# Reading an antibody interface on an archaeal sulfur carrier

A glutamate on one of the target's helices stood out at this site, because both antibody chains converged on it. The target was the sulfur carrier subunit of an archaeal molybdopterin synthase, and the binder was an antibody Fv.

Target sequence: MKITVKFFSEHRKVIGKEKIEMNISRDTKISDVLNILTEEYPELDKLRRSTLVSLNHEYTEMNKILKENDELAFFPPVGGG

Starting Fv: VH: EVQLQESGAELMKPGASVKISCKATGYTFDKKDMEWIKQRPGHSLEWIGEIDPDDGSAYYNEKVKGKVTFTADASSNTAYMQLSSLTSEDSAVYYCARTQSLEQYWGQGTTLTVSS VL: DIELTQSPATLSVTPGDSVSLSCRASQSVDFKLHWYQQKSHESPRLLIKYMFLWMSGIPSRFSGSGSGTDFTLSINSVETEDFGVYFCQQSAEKPKTFGGGTKLDIK

Backbone model:
């Protein structure tokens, strides 16, 4: 199934792109996506504890299961510096 | 489009040295390491190691230390692998690859034959 | 080094059959297990990365499952272009290692 992943601020700088598309298996969690991306971009590990996530423009938790055509975004907390 | 082009097939005698090149064309400068993989006929793939093309730092599989040296020329987007003191066990196809990316790139393979 | 053991060594099947290829790691590789296909005289081709990520152009009849030490590649309804050798590969620690391969042959 296909999803879109967007990156803002420091996450965008580490990835080097504003968005990517990923073709993932059913029952994949948001945390699984972040784990894959952290393996590909190890500098994300420094950001992990402060990473916020939205699913289809709403705050959510890392344990949510993704669906076809979901839009996922990773970003840091606002105002930190 | 990114492509990895390796140098041509080599026929060498035991004890010689050979240098295999891997040139990246088409741009995707993502600062990922260039990896080298060995495949002997009828055998599986063996990861030899990797080199950072920007600063030249390298990691070698312990099994090939003293046999293999990696170098890179960032200005030409070319990585090199030199094998020394060749034996028949060095006869293989050698691939360069960039596998730590969401899209992978592999060279076409360089066949090395070491024959007495 | 992490040893990957693939089984069976060879599968002989008729197009349309469904098959499962096994890969067992000597220690946990978590989710960092990948599946490659190699046809004669070609470079390896990545099919599924991290068991969850299909590479561009890979048919949906391929699927990966497992975690930790036991992994499976499944091919639902094998097609003639699927014959070749399949390798698992771990990236959990260096040196990266490959399994011995499973050859998928036409019966």
């Amino acid at each position: 199934m296909k999803i879109t992943v967007k990156f803002f601020s420091e996450h965008r700088k580490v990835i080097g792109k504003e968005k990517i598309e990923m073709n993932i298996s059913r029952d994949t969690k948001i945390s699984d996506v972040l784990n894959i991306l952290t393996e590909e971009y190890p500098e994300l590990d420094k950001l992990r504890r402060s990473t916020l996530v939205s699913l289809n423009h709403e705050y959510t938790e890392m344990n949510k299961i993704l669906k076809e055509n979901d839009e996922l975004a990773f970003f840091p907390p606002v105002g930190g510096g | 489009e990114v492509q990895l082009q390796e140098s041509g097939a080599e026929l060498m005698k035991p004890g010689a040295s050979v240098k295999i090149s891997c040139k990246a064309t088409g741009y995707t400068f993502d600062k990922k390491d260039m990896e080298w993989i060995k495949q002997r006929p009828g055998h599986s793939l063996e990861w030899i190691g990797e080199i950072d093309p920007d600063d030249g730092s390298a990691y070698y599989n312990e099994k090939v230390k003293g046999k293999v040296t990696f170098t890179a020329d960032a200005s030409s987007n070319t990585a090199y692998m030199q094998l020394s003191s060749l034996t028949s066990e060095d006869s293989a196809v050698y691939y360069c690859a960039r596998t730590q990316s969401l899209e992978q790139y592999w060279g076409q393979g360089t066949t090395l034959t070491v024959s007495s | 080094d992490i040893e990957l053991t693939q089984s069976p060594a060879t599968l002989s099947v008729t197009p349309g059959d469904s098959v499962s290829l096994s890969c067992r790691a000597s220690q946990s590789v978590d989710f960092k297990l990948h599946w490659y296909q190699q046809k004669s005289h070609e470079s390896p081709r990545l099919l599924i990365k991290y068991m969850f990520l299909w590479m561009s152009g890979i048919p949906s009849r391929f699927s990966g499952s497992g975690s930790g030490t036991d992994f499976t590649l499944s091919i639902n309804s094998v097609e003639t272009e699927d014959f070749g050798v399949y390798f698992c590969q771990q990236s959990a620690e260096k040196p990266k290692t490959f399994g011995g391969g499973t050859k998928l042959d036409i019966k």

All structures and binding effects here were computed, not measured. HC and LC mark the binder's heavy and light chains, each numbered sequentially, and residues without a prefix belong to the target.

That glutamate was E40. At the start, it formed a salt bridge with framework residue LC K49 and a hydrogen bond with LC Y50, and it also met CDR-H1 and CDR-H3. CDR-L1 lay against the same helix at N35, I36 and E39, while the CDR-L2 backbone paired with N23 in a strand and S25 just beyond it. Each variant was compared with the baseline, the best design up to that point.

## 1. LC Y50L

Applied to this binder, LC Y50L in CDR-L2 was predicted to be detrimental. Leucine still rested against I36, E39 and E40, but it could not replace tyrosine's hydrogen bond to E40, and LC F31 lost touch with I36. Either loss may have mattered.

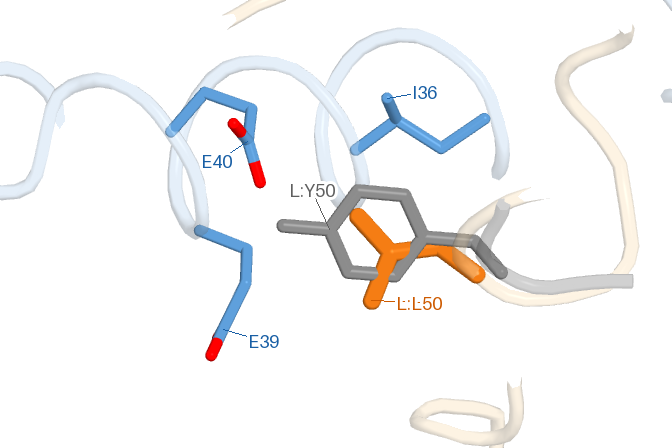
LC Y50L beside I36, E39 and E40, with the old side chain gray, the new one orange and target residues blue. Throughout, dashed lines are the polar contacts of just the one model drawn; the description keeps to bonds found in a majority of the models.

## 2. LC Y50H

Basically, LC Y50H pushed predicted binding downward. Histidine kept a hydrogen bond to E40 but packed against only I36 and E39. The bond alone was apparently insufficient without tyrosine's larger ring.

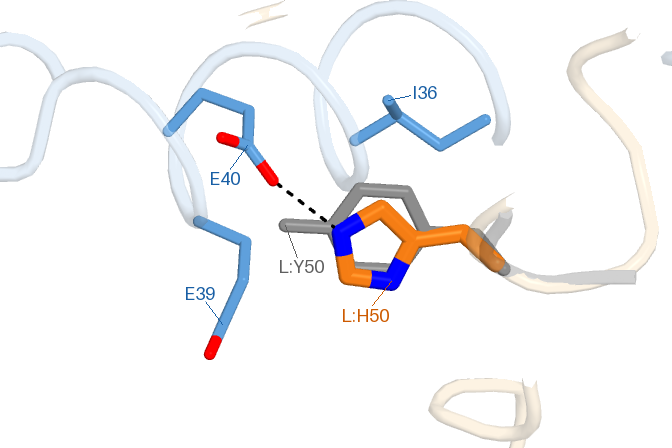
LC Y50H with I36, E39 and E40.

## 3. LC K32R

LC K32R against the baseline came out equivalent in predicted binding. In CDR-L1, arginine reproduced lysine's packing and salt bridge with E39, suggesting that either positive side chain could serve. Lysine stayed.

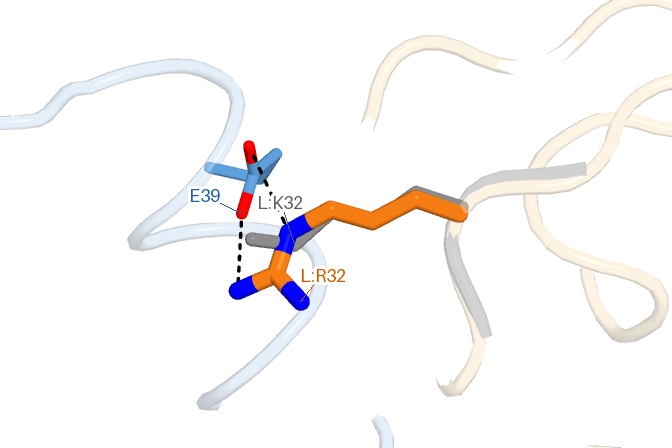
LC K32R next to E39.

## 4. LC Y50E

The LC Y50E variant was one to drop, with weaker modelled binding. Glutamate kept the I36 contact, gave up the E40 hydrogen bond and brought a negative charge near E39, which probably repelled it. LC F31 also came off the helix, and new contacts from HC L102 and LC K49 did not compensate.

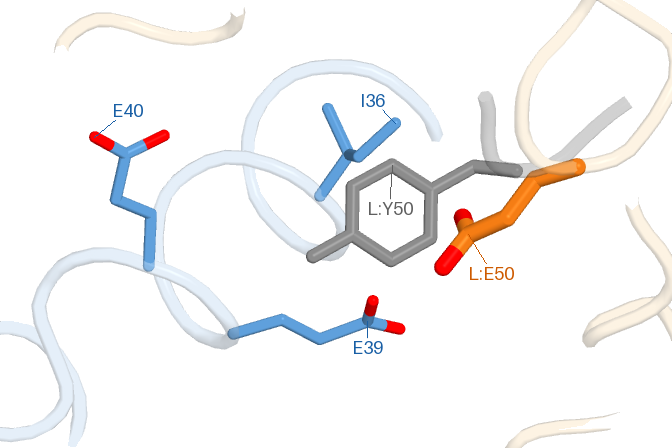
LC Y50E with I36, E39 and E40.

## 5. LC L53V

Swapping in LC L53V left the Fv a stronger predicted binder, and this became the baseline. The shorter, branched CDR-L2 side chain traded M22 for I36. Meanwhile, HC K32 gained a salt bridge to E40, HC F29 reached G16, and HC S101 exchanged its E40 hydrogen bond for one to K17. Some of the benefit may therefore have been indirect.

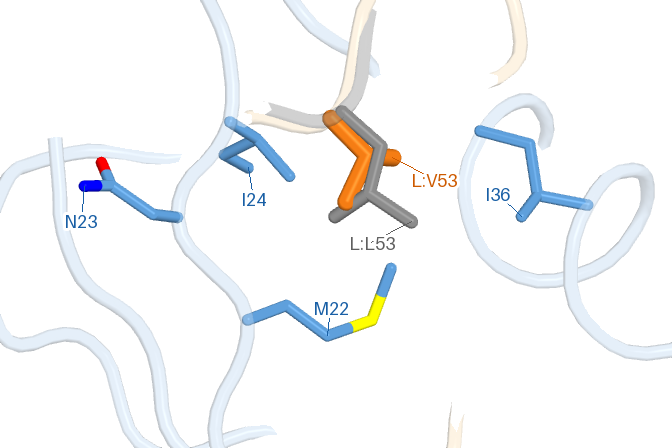
LC L53V among M22, N23, I24 and I36.

## 6. LC K32R

LC K32R, entered on the new baseline, brought no real change in computed binding. Arginine again lay against E39 and paired with its charge, just as lysine had, and was not retained.

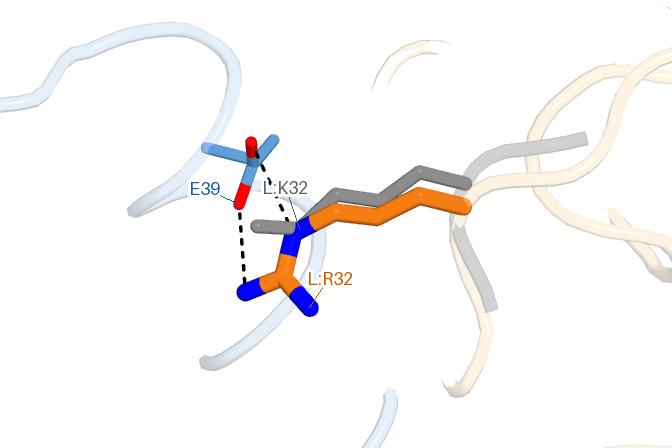
LC K32R beside E39.

## 7. HC D30Y, HC T99I and LC F31Y

Applied together, HC D30Y, HC T99I and LC F31Y were predicted to be highly detrimental. HC D30 in CDR-H1 had rested on Y41, and HC T99 in CDR-H3 had grazed E40, but neither replacement held a stable contact. LC Y31 only brushed the helix where phenylalanine had packed, and the HC K32 salt bridge disappeared. No single mutation could be blamed.

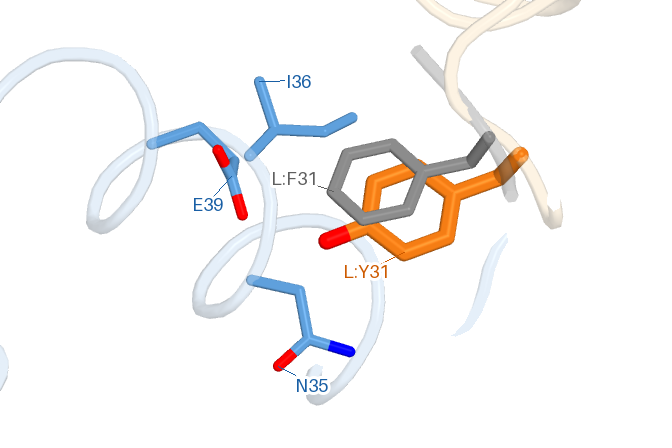
LC F31Y with N35, I36 and E39.

## 8. HC L102S, LC K49Q and LC F52Y

Together, HC L102S, LC K49Q and LC F52Y pushed predicted binding sharply downward. The original residues had supplied, respectively, packing on M22 and E40, a salt bridge to E40, and contacts with S25 and I36. Losing hydrophobic bulk and a positive charge plausibly hurt, but the variant could not be placed reliably on the target.

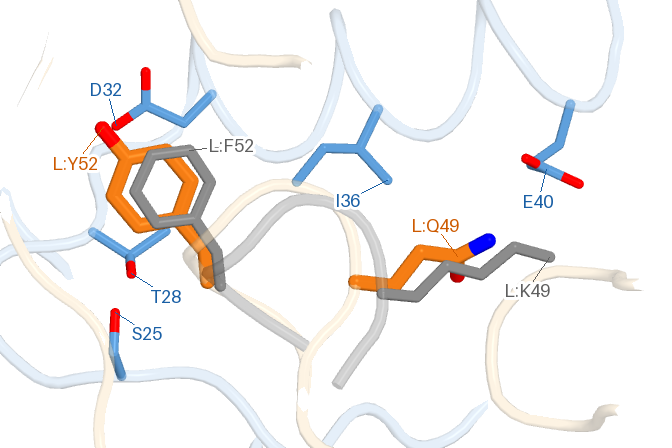
LC F52Y and LC K49Q with S25, T28, D32, I36 and E40.

## 9. LC W54A

LC W54A versus the baseline was a predicted tie. Alanine gave up tryptophan's packing along N23, I24 and S25 but preserved the backbone hydrogen bond to N23, while nearby LC F52 picked up S25 and T28. The large ring seemed dispensable, perhaps because its neighbours compensated. The baseline stood.

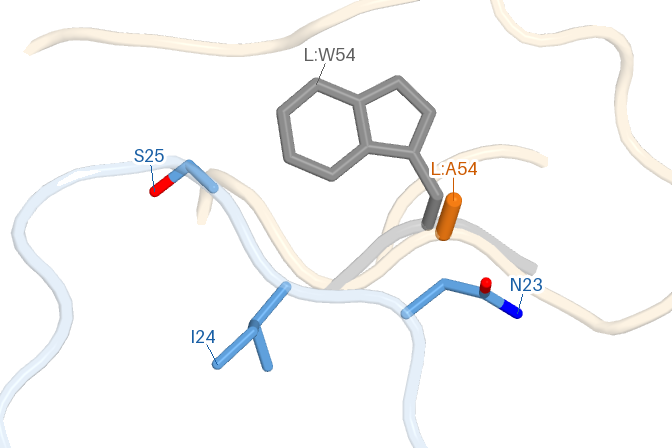
LC W54A alongside N23, I24 and S25.

## 10. LC F52L, LC V53Y and LC W54I

The variant with LC F52L, LC V53Y and LC W54I was a keeper, predicted to bind better, and became the baseline. LC L52 left I36 for S25, T28 and D32, adding a second hydrogen bond to S25. LC Y53 reached M22 in place of I36, and LC I54 covered N23 and I24.

Both backbone pairings survived. HC K32 let go of E40, but HC L102 gained a backbone hydrogen bond there, LC F31 reached E39, and LC S63 met S25. The loop may have fitted the strand more closely, though the credit belonged to the three mutations as a set.

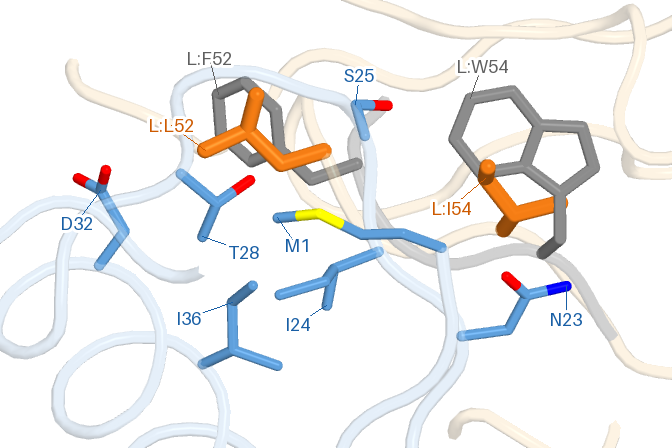
LC F52L and LC W54I with target residues including N23, I24, S25, T28 and D32.

## 11. HC L102N

Swapping in HC L102N left an equally good predicted binder, and leucine stayed. This CDR-H3 leucine had packed against E40 and made a backbone hydrogen bond to it, whereas asparagine only skimmed E40 and Y41. A new contact between LC Y53 and I36 may have offset the loss.

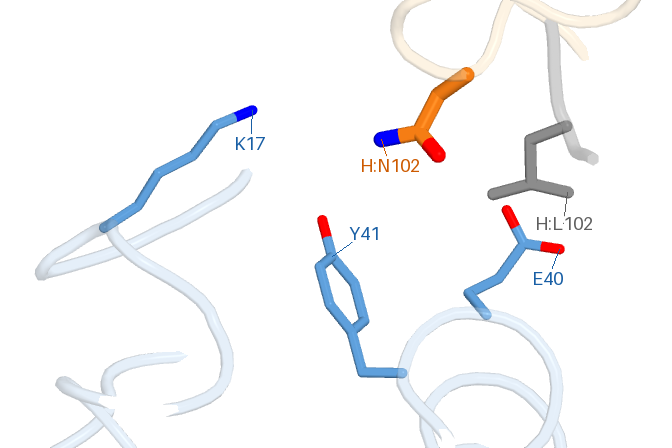
HC L102N with K17, E40 and Y41.

## 12. LC Y50R

The entry for LC Y50R was a large regression in predicted binding. Tyrosine had spanned I36, E39 and E40, but with arginine no dependable bound arrangement emerged. A positive charge might seem suited to two glutamates, yet the flexible chain presumably could not stand in for the ring.

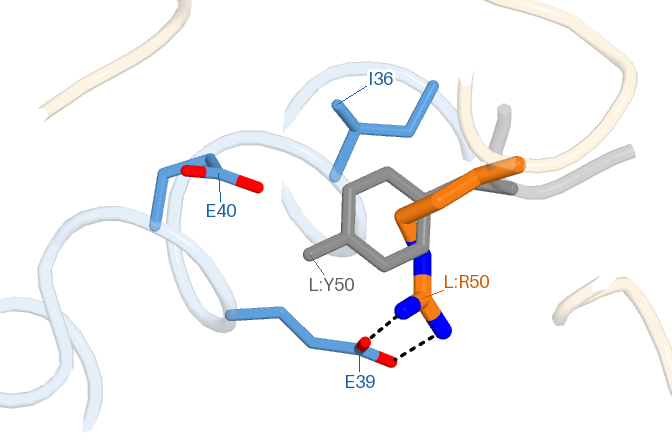
LC Y50R with I36, E39 and E40.

## 13. HC S101Q

Applied to CDR-H3, HC S101Q was predicted to be beneficial and was carried forward. Serine had by now only grazed E40. Glutamine made a backbone hydrogen bond to E40 and lay against Y41, probably because its longer side chain could reach that aromatic residue.

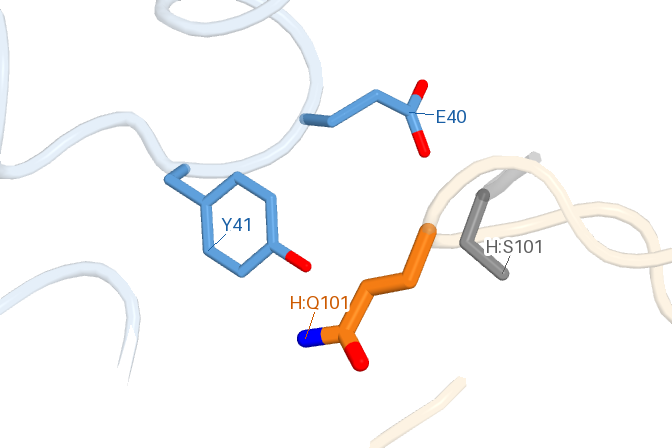
HC S101Q with E40 and Y41, the old binder laid onto the new pose.

## 14. LC I54V

LC I54V pushed computed binding downward. Valine, one carbon smaller, kept the backbone bond to N23 and the packing on N23 and I24, so the contacts did not explain the result. Size alone was no answer either, since alanine had been tolerated in the earlier loop.

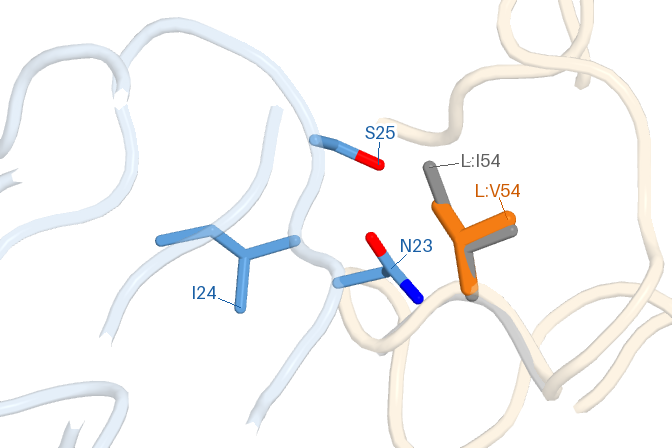
LC I54V alongside N23, I24 and S25.

## 15. LC L52N

LC L52N against the baseline was predicted to be far weaker. Asparagine preserved both hydrogen bonds to S25 but lost the packing against D32, and LC F31 slipped off I36. Because the two side chains are similar in size, the likely problem was a polar amide in a spot suited to hydrocarbon.

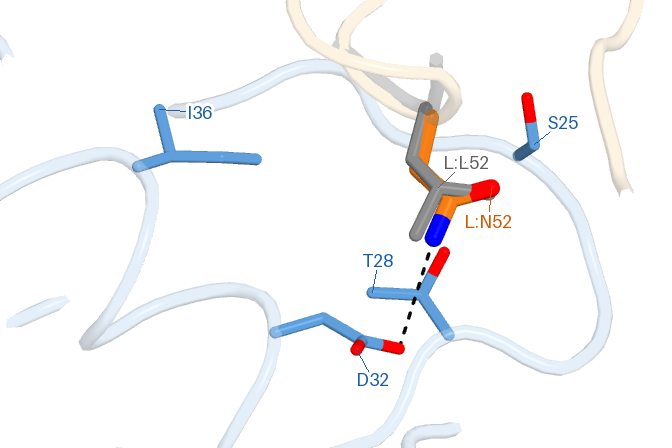
LC L52N among S25, T28, D32 and I36.

## 16. LC F31I, LC Y50V and LC Y53S

The variant with LC F31I, LC Y50V and LC Y53S was dropped, as its modelled binding was far worse. Three rings that had covered the helix and M22 vanished at once, and its position on the target became uncertain. Earlier variants made the loss of LC Y50 a suspect, but this one did not separate the effects.

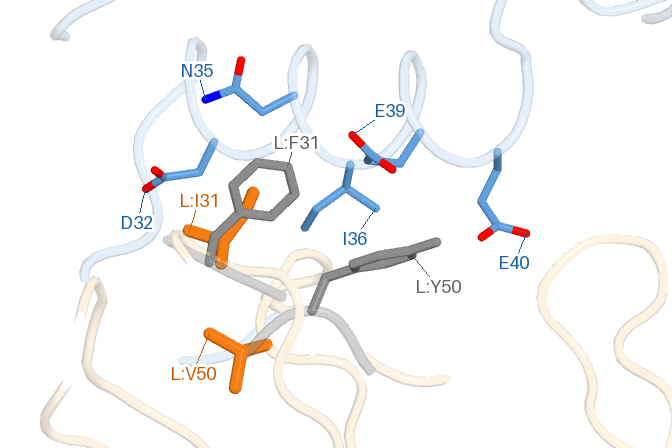
LC F31I and LC Y50V with D32, N35, I36, E39 and E40, the variant laid onto the earlier design's pose.

## 17. LC F31W

Swapping in LC F31W left a weaker predicted binder. In CDR-L1, tryptophan still met N35 and E39 but missed I36, and HC Q101 lost its contact with Y41. The bulkier ring may have sat less well against the helix.

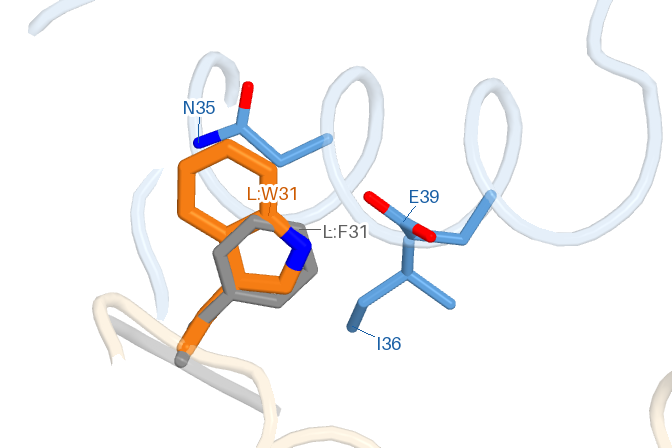
LC F31W beside N35, I36 and E39.

## 18. HC L102F

The entry for HC L102F showed essentially no change in predicted binding, so it was not adopted. Phenylalanine extended the packing from E40 to I36 and L37, but HC positions 101 and 102 both lost their backbone hydrogen bonds to E40. Gains and losses apparently cancelled.

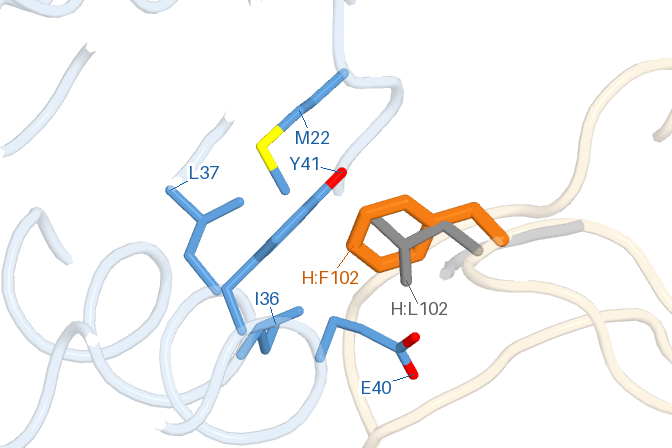
HC L102F among M22, I36, L37, E40 and Y41.

## The resulting design

The best design was variant 13, with far better predicted binding than the start. Relative to the starting Fv, it carried HC S101Q, LC F52L, LC L53Y and LC W54I.

Final Fv: VH: EVQLQESGAELMKPGASVKISCKATGYTFDKKDMEWIKQRPGHSLEWIGEIDPDDGSAYYNEKVKGKVTFTADASSNTAYMQLSSLTSEDSAVYYCARTQQLEQYWGQGTTLTVSS VL: DIELTQSPATLSVTPGDSVSLSCRASQSVDFKLHWYQQKSHESPRLLIKYMLYIMSGIPSRFSGSGSGTDFTLSINSVETEDFGVYFCQQSAEKPKTFGGGTKLDIK

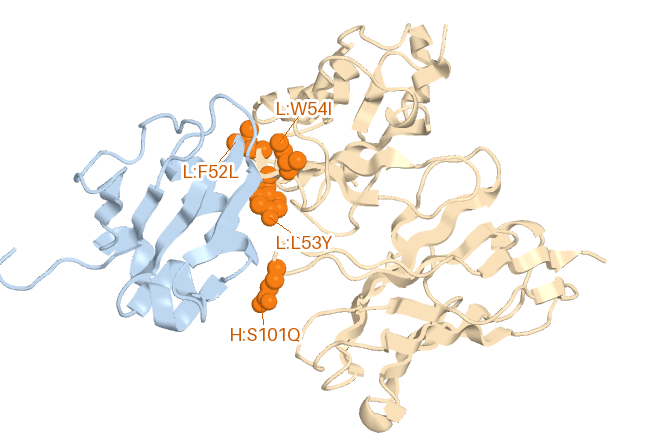
The whole final complex, with the target pale blue, the binder pale orange and side chains that differ from the start as orange spheres.

## What this target wanted

On the acidic helix, the predictions favored tyrosine at LC 50, where it combined packing across I36, E39 and E40 with a hydrogen bond. Positive charges flanked it: lysine at LC 49 for E40, and lysine or arginine at LC 32 for E39. Phenylalanine suited LC 31, and glutamine at HC 101 extended the interface to Y41. HC 102 was more tolerant, accepting leucine, asparagine or phenylalanine.

Along the strand, the favored designs kept CDR-L2's backbone bonds to N23 and S25. The best combination placed leucine at LC 52 against T28 and D32, tyrosine at LC 53 against M22, and isoleucine at LC 54 against N23 and I24.

The predictions argued against replacing LC Y50, even with a complementary charge, and against asparagine at LC 52, tryptophan at LC 31 or valine at LC 54 in the final loop. Overall, they favored well-fitted aromatic and aliphatic side chains across the helix and strand, with salt bridges alongside.